# Fitting a minibinder to a mixed surface of strand and helix

An exposed strand offers backbone hydrogen bonds, while neighboring helices offer hydrophobic side chains bordered by charges. How can one small protein satisfy both? That is the problem posed by this site on a twin-arginine translocation signal domain-containing protein from an Acidobacteriota bacterium.

Target sequence: MQPITRRKFSQIISAAGLAGTALLETMYAEMQDAGGISLESVRSFLALSGTKVQDDQIVSVQASLERALDSMKRIRDRTVPQNREPAVIFRVRR

Starting minibinder, 91 residues: SNRLIQIFADGTITEDNYDGVKVKSFEVKGNEVELEVEDEDGEIVEVEIEFPEEYADSLKDAKFIAMKDADGDTIIFLLDKNLNVYIIIIQ

All structures here are predicted, and the binding outcomes are computed from them rather than measured.

Initially, binder residues 64 to 66 pair with the target strand around S14 and A16, while binder M67, I75, F77, V85 and I87 lie against the target's helices. A script chooses the substitutions, always in the binder, and each variant is built from and compared with the current lead, at first the starting design.

## F51->L, D69->E and I89->L

Binder F51, in a loop, has no steady contact, and I89 touches target M72. Binder D69 rests on target L24, hydrogen-bonds to Y28 and forms a salt bridge with R76, close to the like-charged E25. Would these substitutions disrupt binding?

Yes, predicted binding is severely disrupted, and no reliable pose emerges. A longer acid might fit poorly between the target's charges, but any of the three could be responsible.

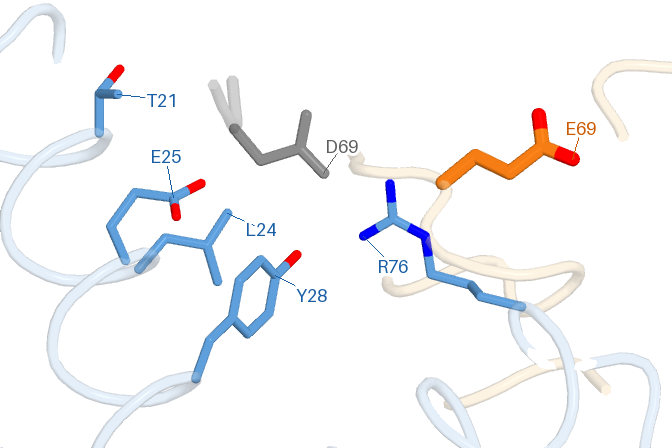
D69->E near target L24, E25, Y28 and R76, with the variant overlaid on the earlier pose (old side chain gray, new orange, target blue). Each close-up shows one of several predicted models, with close polar atoms joined by dashes; a bond that most other predictions lack is treated as absent in the text.

## D16->T

Binder D16, on the second strand, has no lasting contact. Is threonine there good or bad for binding?

Neither, by prediction. T16 reaches target F90, but this apparently adds too little to displace the current lead.

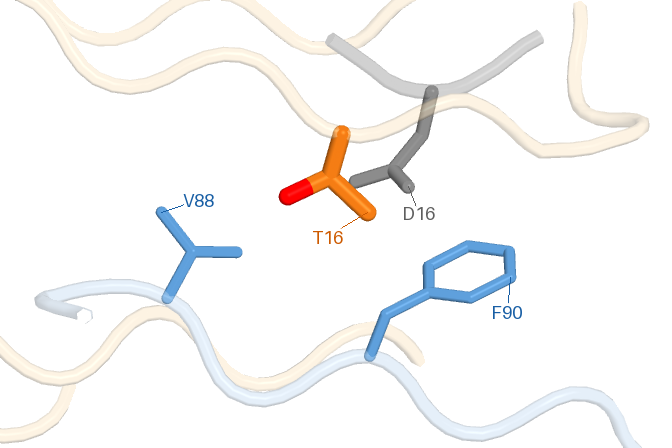
D16->T near target V88 and F90, with the old binder overlaid on the new pose.

## A62->N, D69->R and N84->Y

Binder A62 grazes target Q11, N84 grazes target S64, and D69 pairs with target R76. Briefly, what do these substitutions do to binding?

They greatly impair it in the model, leaving no trustworthy pose. Arginine would put a positive charge beside target R76. Both variants that replace D69 lose their pose, which casts suspicion on that position without isolating it.

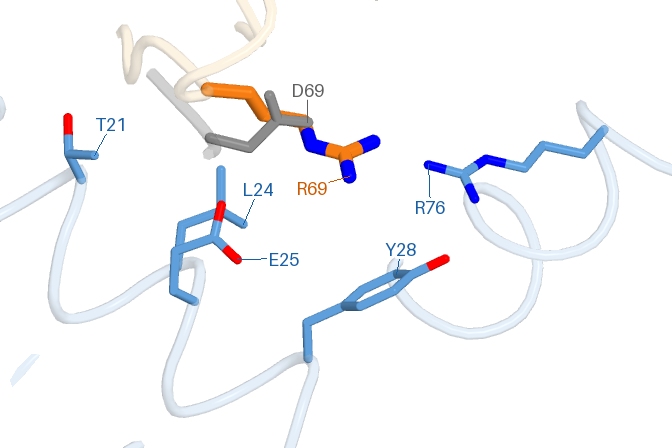
D69->R near target L24, E25, Y28 and R76.

## G11->I, D39->E and D61->A

Binder G11 brushes target P81 and N83, D39 forms a salt bridge with target R94, and D61 brushes target Q11. Will the target be bound less tightly?

No, about equally tightly, the prediction says, so the current lead stays. In a shifted pose, I11 meets target F9, while E39 and A61 have no steady partner. The new packing may offset the lost salt bridge and lost contacts with target I75 and V92.

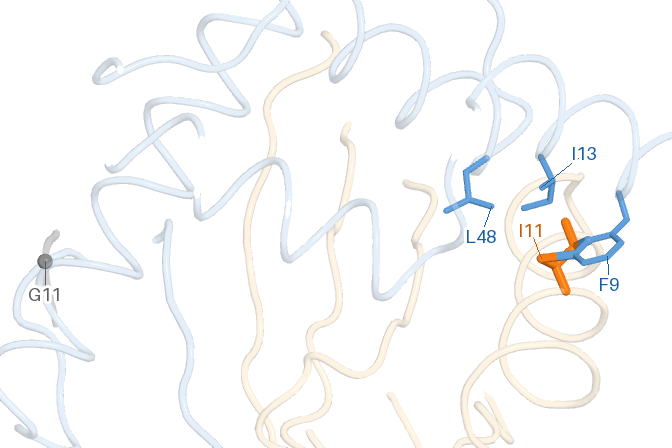
G11->I near target F9, I13 and L48, with the old binder overlaid on the new pose.

## D73->E

Binder D73, on the seventh strand, forms a salt bridge with target R76. Would lengthening it disrupt binding?

No, predicted binding looks undisturbed. E73 keeps the bridge as the pose shifts, suggesting that either acid can reach the flexible arginine. The substitution is not kept.

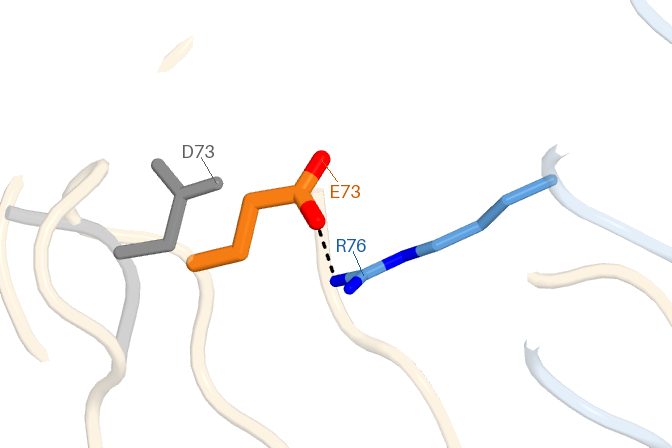
D73->E with target R76.

## D16->L and L79->Y

Binder D16 has no steady partner, while L79, on the seventh strand, rests against target T51. Is this pair good or bad for binding?

Very bad, according to the model. L16 finds no partner, but Y79 touches target F45 and S49 and hydrogen-bonds to S49 and T51. The pose moves, perhaps to accommodate the bulky ring. Tyrosine is the likelier cause, though untested alone, and new hydrogen bonds evidently guarantee nothing.

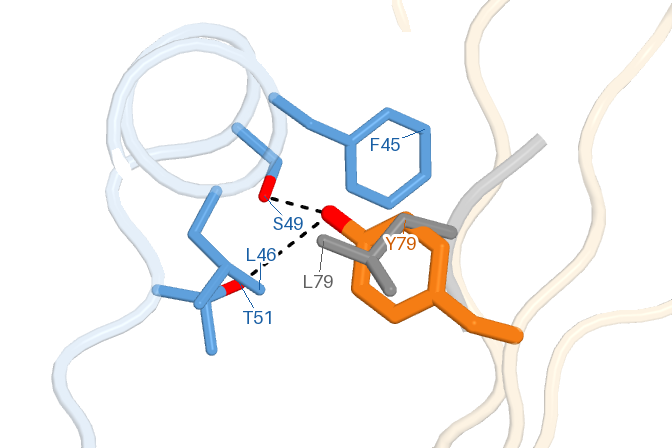
L79->Y near target F45, L46, S49 and T51.

## F8->R and D16->M

Binder F8, on the first strand, only skims target E85 and V88, and D16 makes no regular contact. In short, how does binding respond?

There is no clear predicted effect, and neither substitution stays. Neither new side chain engages the target. The shifted binder gains backbone hydrogen bonds to target F90 but loses packing on target L48, I75 and V92, possibly an even trade.

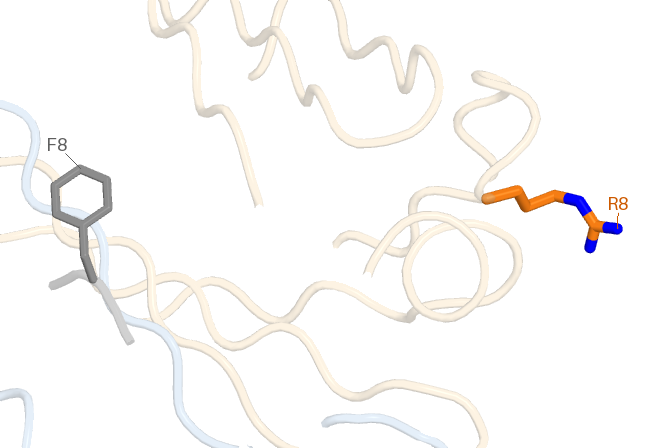
F8->R, with the old binder overlaid on the new pose and no target residue close enough to draw.

## F51->L and K68->P

Binder F51 lacks a steady contact, and K68, on the sixth strand, hydrogen-bonds through its backbone to target T21. Will the target be held less tightly?

No, modelled binding is about equal, and the current lead stands. P68 keeps the bond, presumably through its carbonyl, since proline has no amide hydrogen. L51 remains unengaged, and its tolerance here points toward D69->E or I89->L in the first variant.

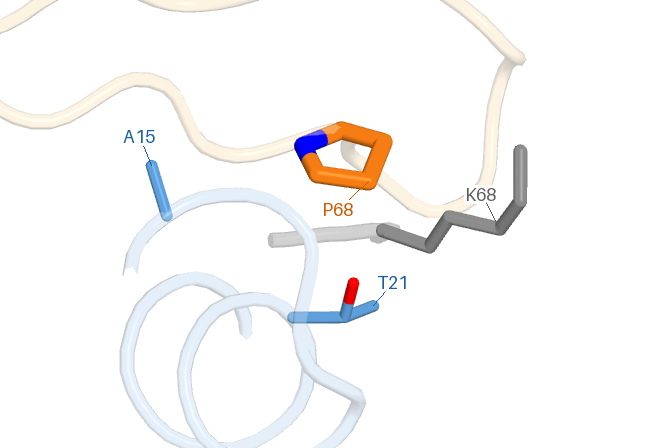
K68->P near target A15 and T21.

## D16->T and F64->A

Binder D16 has no stable contact. F64 lies against target Q11 and I13, and its backbone pairs with target S14. Would these substitutions disrupt binding?

No, they enhance predicted binding, and this variant becomes the current lead. T16 has no steady partner, A64 still touches target I13, and binder A62 gains a backbone hydrogen bond to target Q11 as the pose shifts. Since D16->T alone changes little, F64->A probably drives the gain, perhaps by letting the strands settle together.

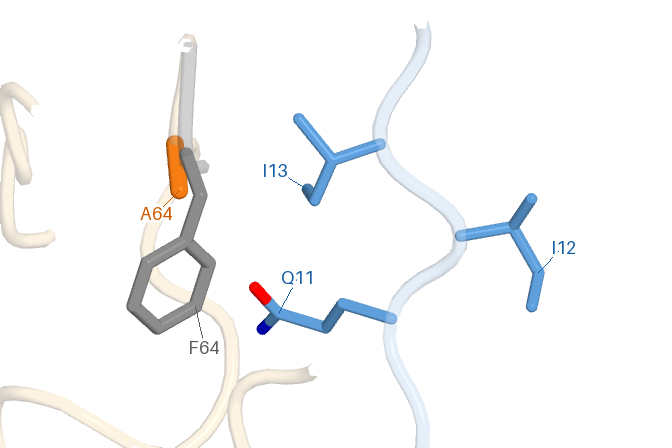
F64->A near target Q11, I12 and I13.

## A9->P

In the current lead, binder A9 sits in a loop without a steady contact. Is proline there good or bad for binding?

Good, the model indicates, and it joins the current lead. P9 only grazes target R67, but the pose adjusts, adding packing on target R6, F9 and F45 while binder D69 loses its bond to target Y28. Proline restricts the backbone, so it may help by stiffening the loop.

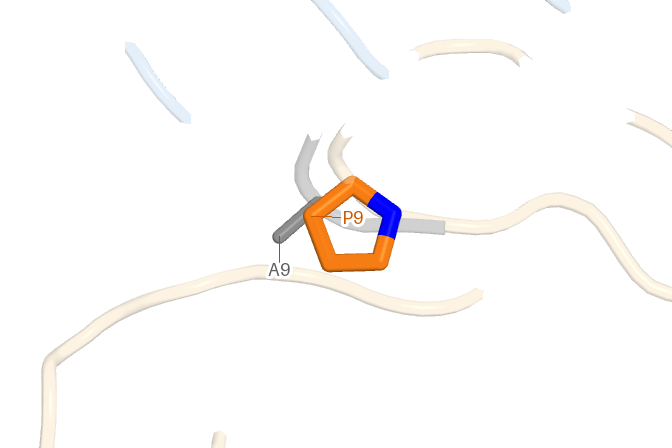
A9->P, with no target residue close enough to draw.

## I13->E

Binder I13, on the second strand, nestles against target I75 and V80. Briefly, what does glutamate do to binding?

It has little predicted effect and is not adopted. E13 still touches target I75 and forms a salt bridge with target R74, which may compensate for the lost hydrophobic contact with V80.

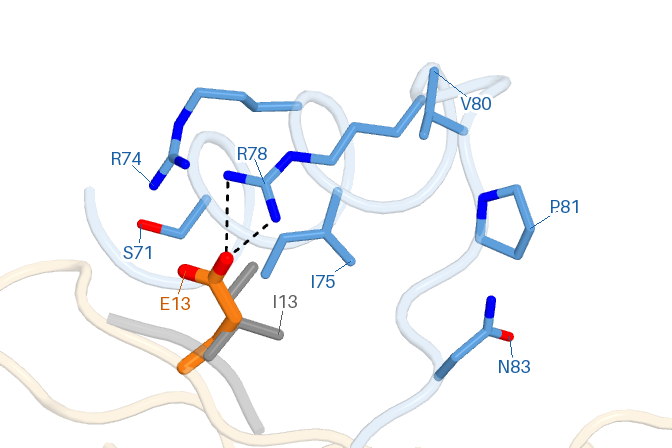
I13->E near target R74, I75 and V80.

## N84->Y

Binder N84, on the eighth strand, lightly touches target S64 and R67. Will tyrosine make the binder hold less tightly?

No, about as tightly by prediction, leaving the current lead in place. Y84 makes the same glancing contacts. Its tolerance here suggests that A62->N or D69->R underlies the third variant's result.

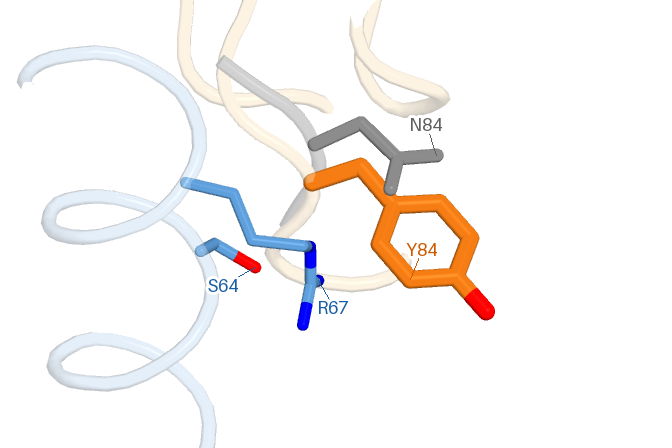
N84->Y near target S64 and R67.

## L4->A and E27->K

Binder L4 now has no steady contact, while E27, on the third strand, leans on target F9. Would this pair disrupt binding?

No, it looks undisturbed in the model, and neither substitution is retained. A4 stays free and K27 still touches target F9, probably because lysine and glutamate both offer a hydrocarbon stem.

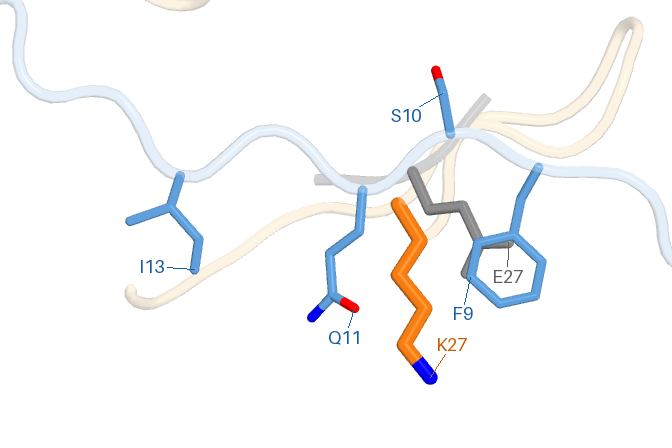
E27->K near target F9, S10, Q11 and I13.

## N31->H, A70->K and I88->F

Binder N31 and I88 have no regular partners. A70, in a loop, touches target E25 and hydrogen-bonds to it through the backbone. Is this trio good or bad for binding?

Good, by prediction, and all three enter the current lead. The pose shifts, but H31 and F88 stay unengaged and K70 repeats alanine's contacts. A positive charge near target E25 could help, though no salt bridge appears. The contacts do not explain the gain, and no substitution can be credited alone.

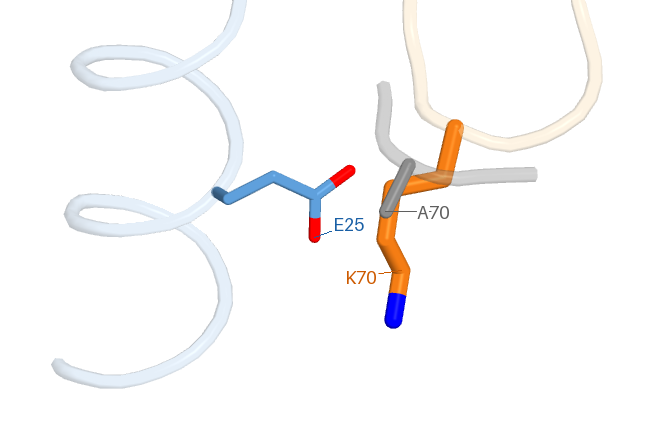
A70->K with target E25.

## I65->P

Binder I65, within the paired sixth strand, contacts target S14, A16, L48 and S49. Put briefly, what does proline do to binding?

It sharply impairs predicted binding. P65 touches target F45, L48 and S49 but no longer S14 or A16, and binder K70 loses its hold on target E25 as the pose moves. Proline likely distorts this strand where it pairs with the target.

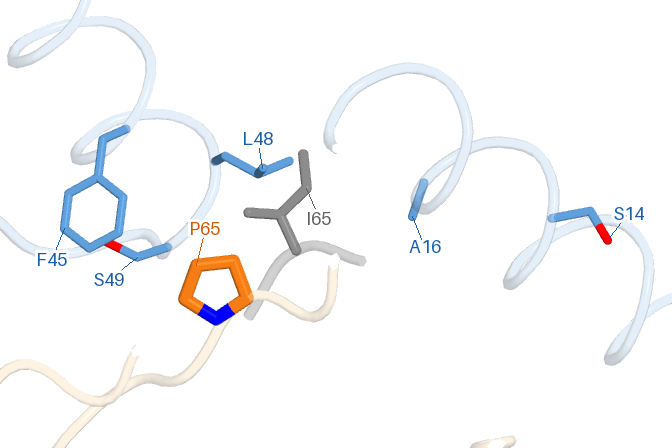
I65->P near target S14, A16, F45, L48 and S49.

## A66->M and N84->Q

Binder A66 touches target I13 and pairs its backbone with target S14 and A16, while N84 skims target S64. Will the target be bound less tightly?

No, computed binding is much the same, so the current lead remains. M66 touches target A15 instead of I13, and Q84 skims S64 as before. The backbone bonds survive and probably matter more than this side chain.

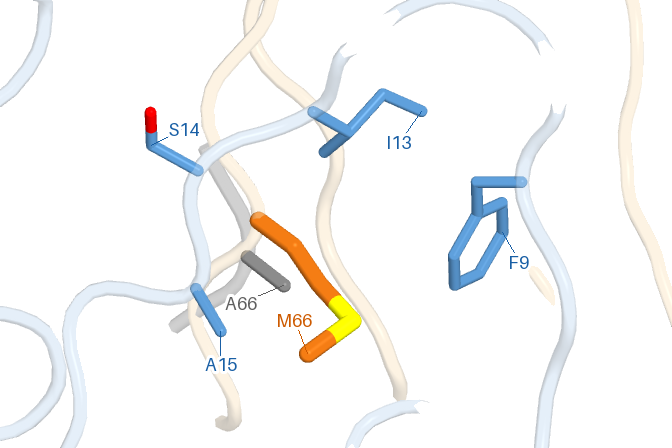
A66->M near target F9, I13, S14 and A15.

## K63->R

Binder K63, on the sixth strand, brushes target S49, G50 and T51. Would arginine disrupt binding?

Yes, predicted binding weakens. R63 makes the same faint contacts, and the shifted pose even adds a salt bridge from binder E50 to target R91. The contacts leave this loss unexplained.

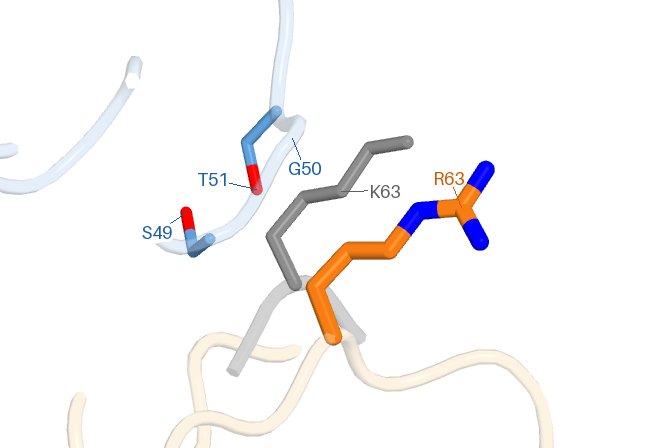
K63->R near target S49, G50 and T51, with the old binder overlaid on the new pose.

## P9->Q and A64->M

Binder P9 grazes target R67, and A64 pairs its backbone with target S14. Are these substitutions good or bad for binding?

Bad, in the model. Q9 still grazes R67, but M64 loses the backbone bond and only brushes S14. This fits a preference for a small residue at 64 and a rigid loop at 9, though the two effects cannot be separated.

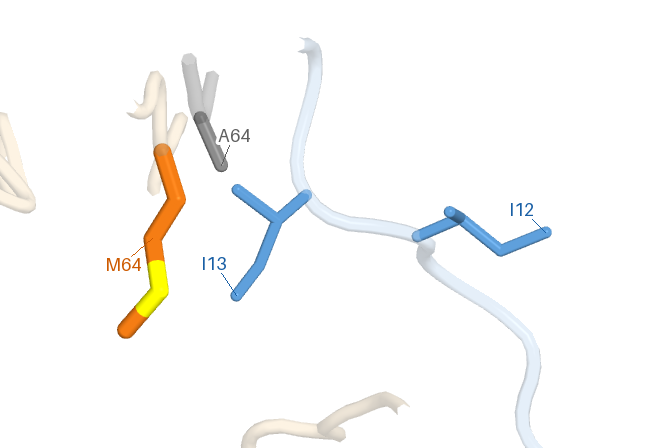
A64->M near target I12 and I13.

## What this target wants from a binder

The best design carries A9->P, D16->T, N31->H, F64->A, A70->K and I88->F. It has a confidently modelled interface and is predicted to bind far better than the start.

Final sequence: SNRLIQIFPDGTITETNYDGVKVKSFEVKGHEVELEVEDEDGEIVEVEIEFPEEYADSLKDAKAIAMKDKDGDTIIFLLDKNLNVYIFIIQ

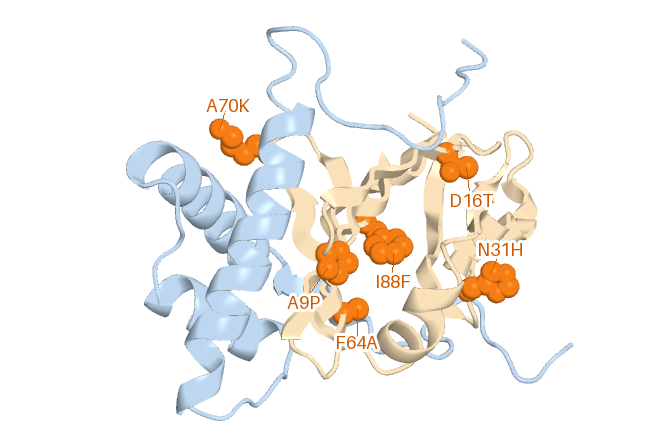
The whole final complex, with the target pale blue, the binder pale orange and side chains that differ from the start as orange spheres.

The predictions favor an undistorted binder strand paired with target S14 and A16, with a small side chain at 64 and isoleucine at 65, while 66 accepts alanine or methionine. They also favor proline in the loop at 9.

Hydrophobic side chains carry the rest of the modelled interface. Binder M67, I75 and F77 cover target L24, with M67 and F77 also meeting F45. Binder L83 and V85 follow the target helix from V61 to A68, and binder I7, I87 and I89 gather around target M72. Most of these are never varied, so their importance is inferred from structure. At the rim, binder 68 and 70 make backbone hydrogen bonds to target T21 and E25, and positions 13, 27, 73 and 84 tolerate the changes tried.

The predictions argue against proline at 65 and arginine at 63. Less certainly, they discourage a bulky ring at 79, a large side chain at 64 and replacing binder D69.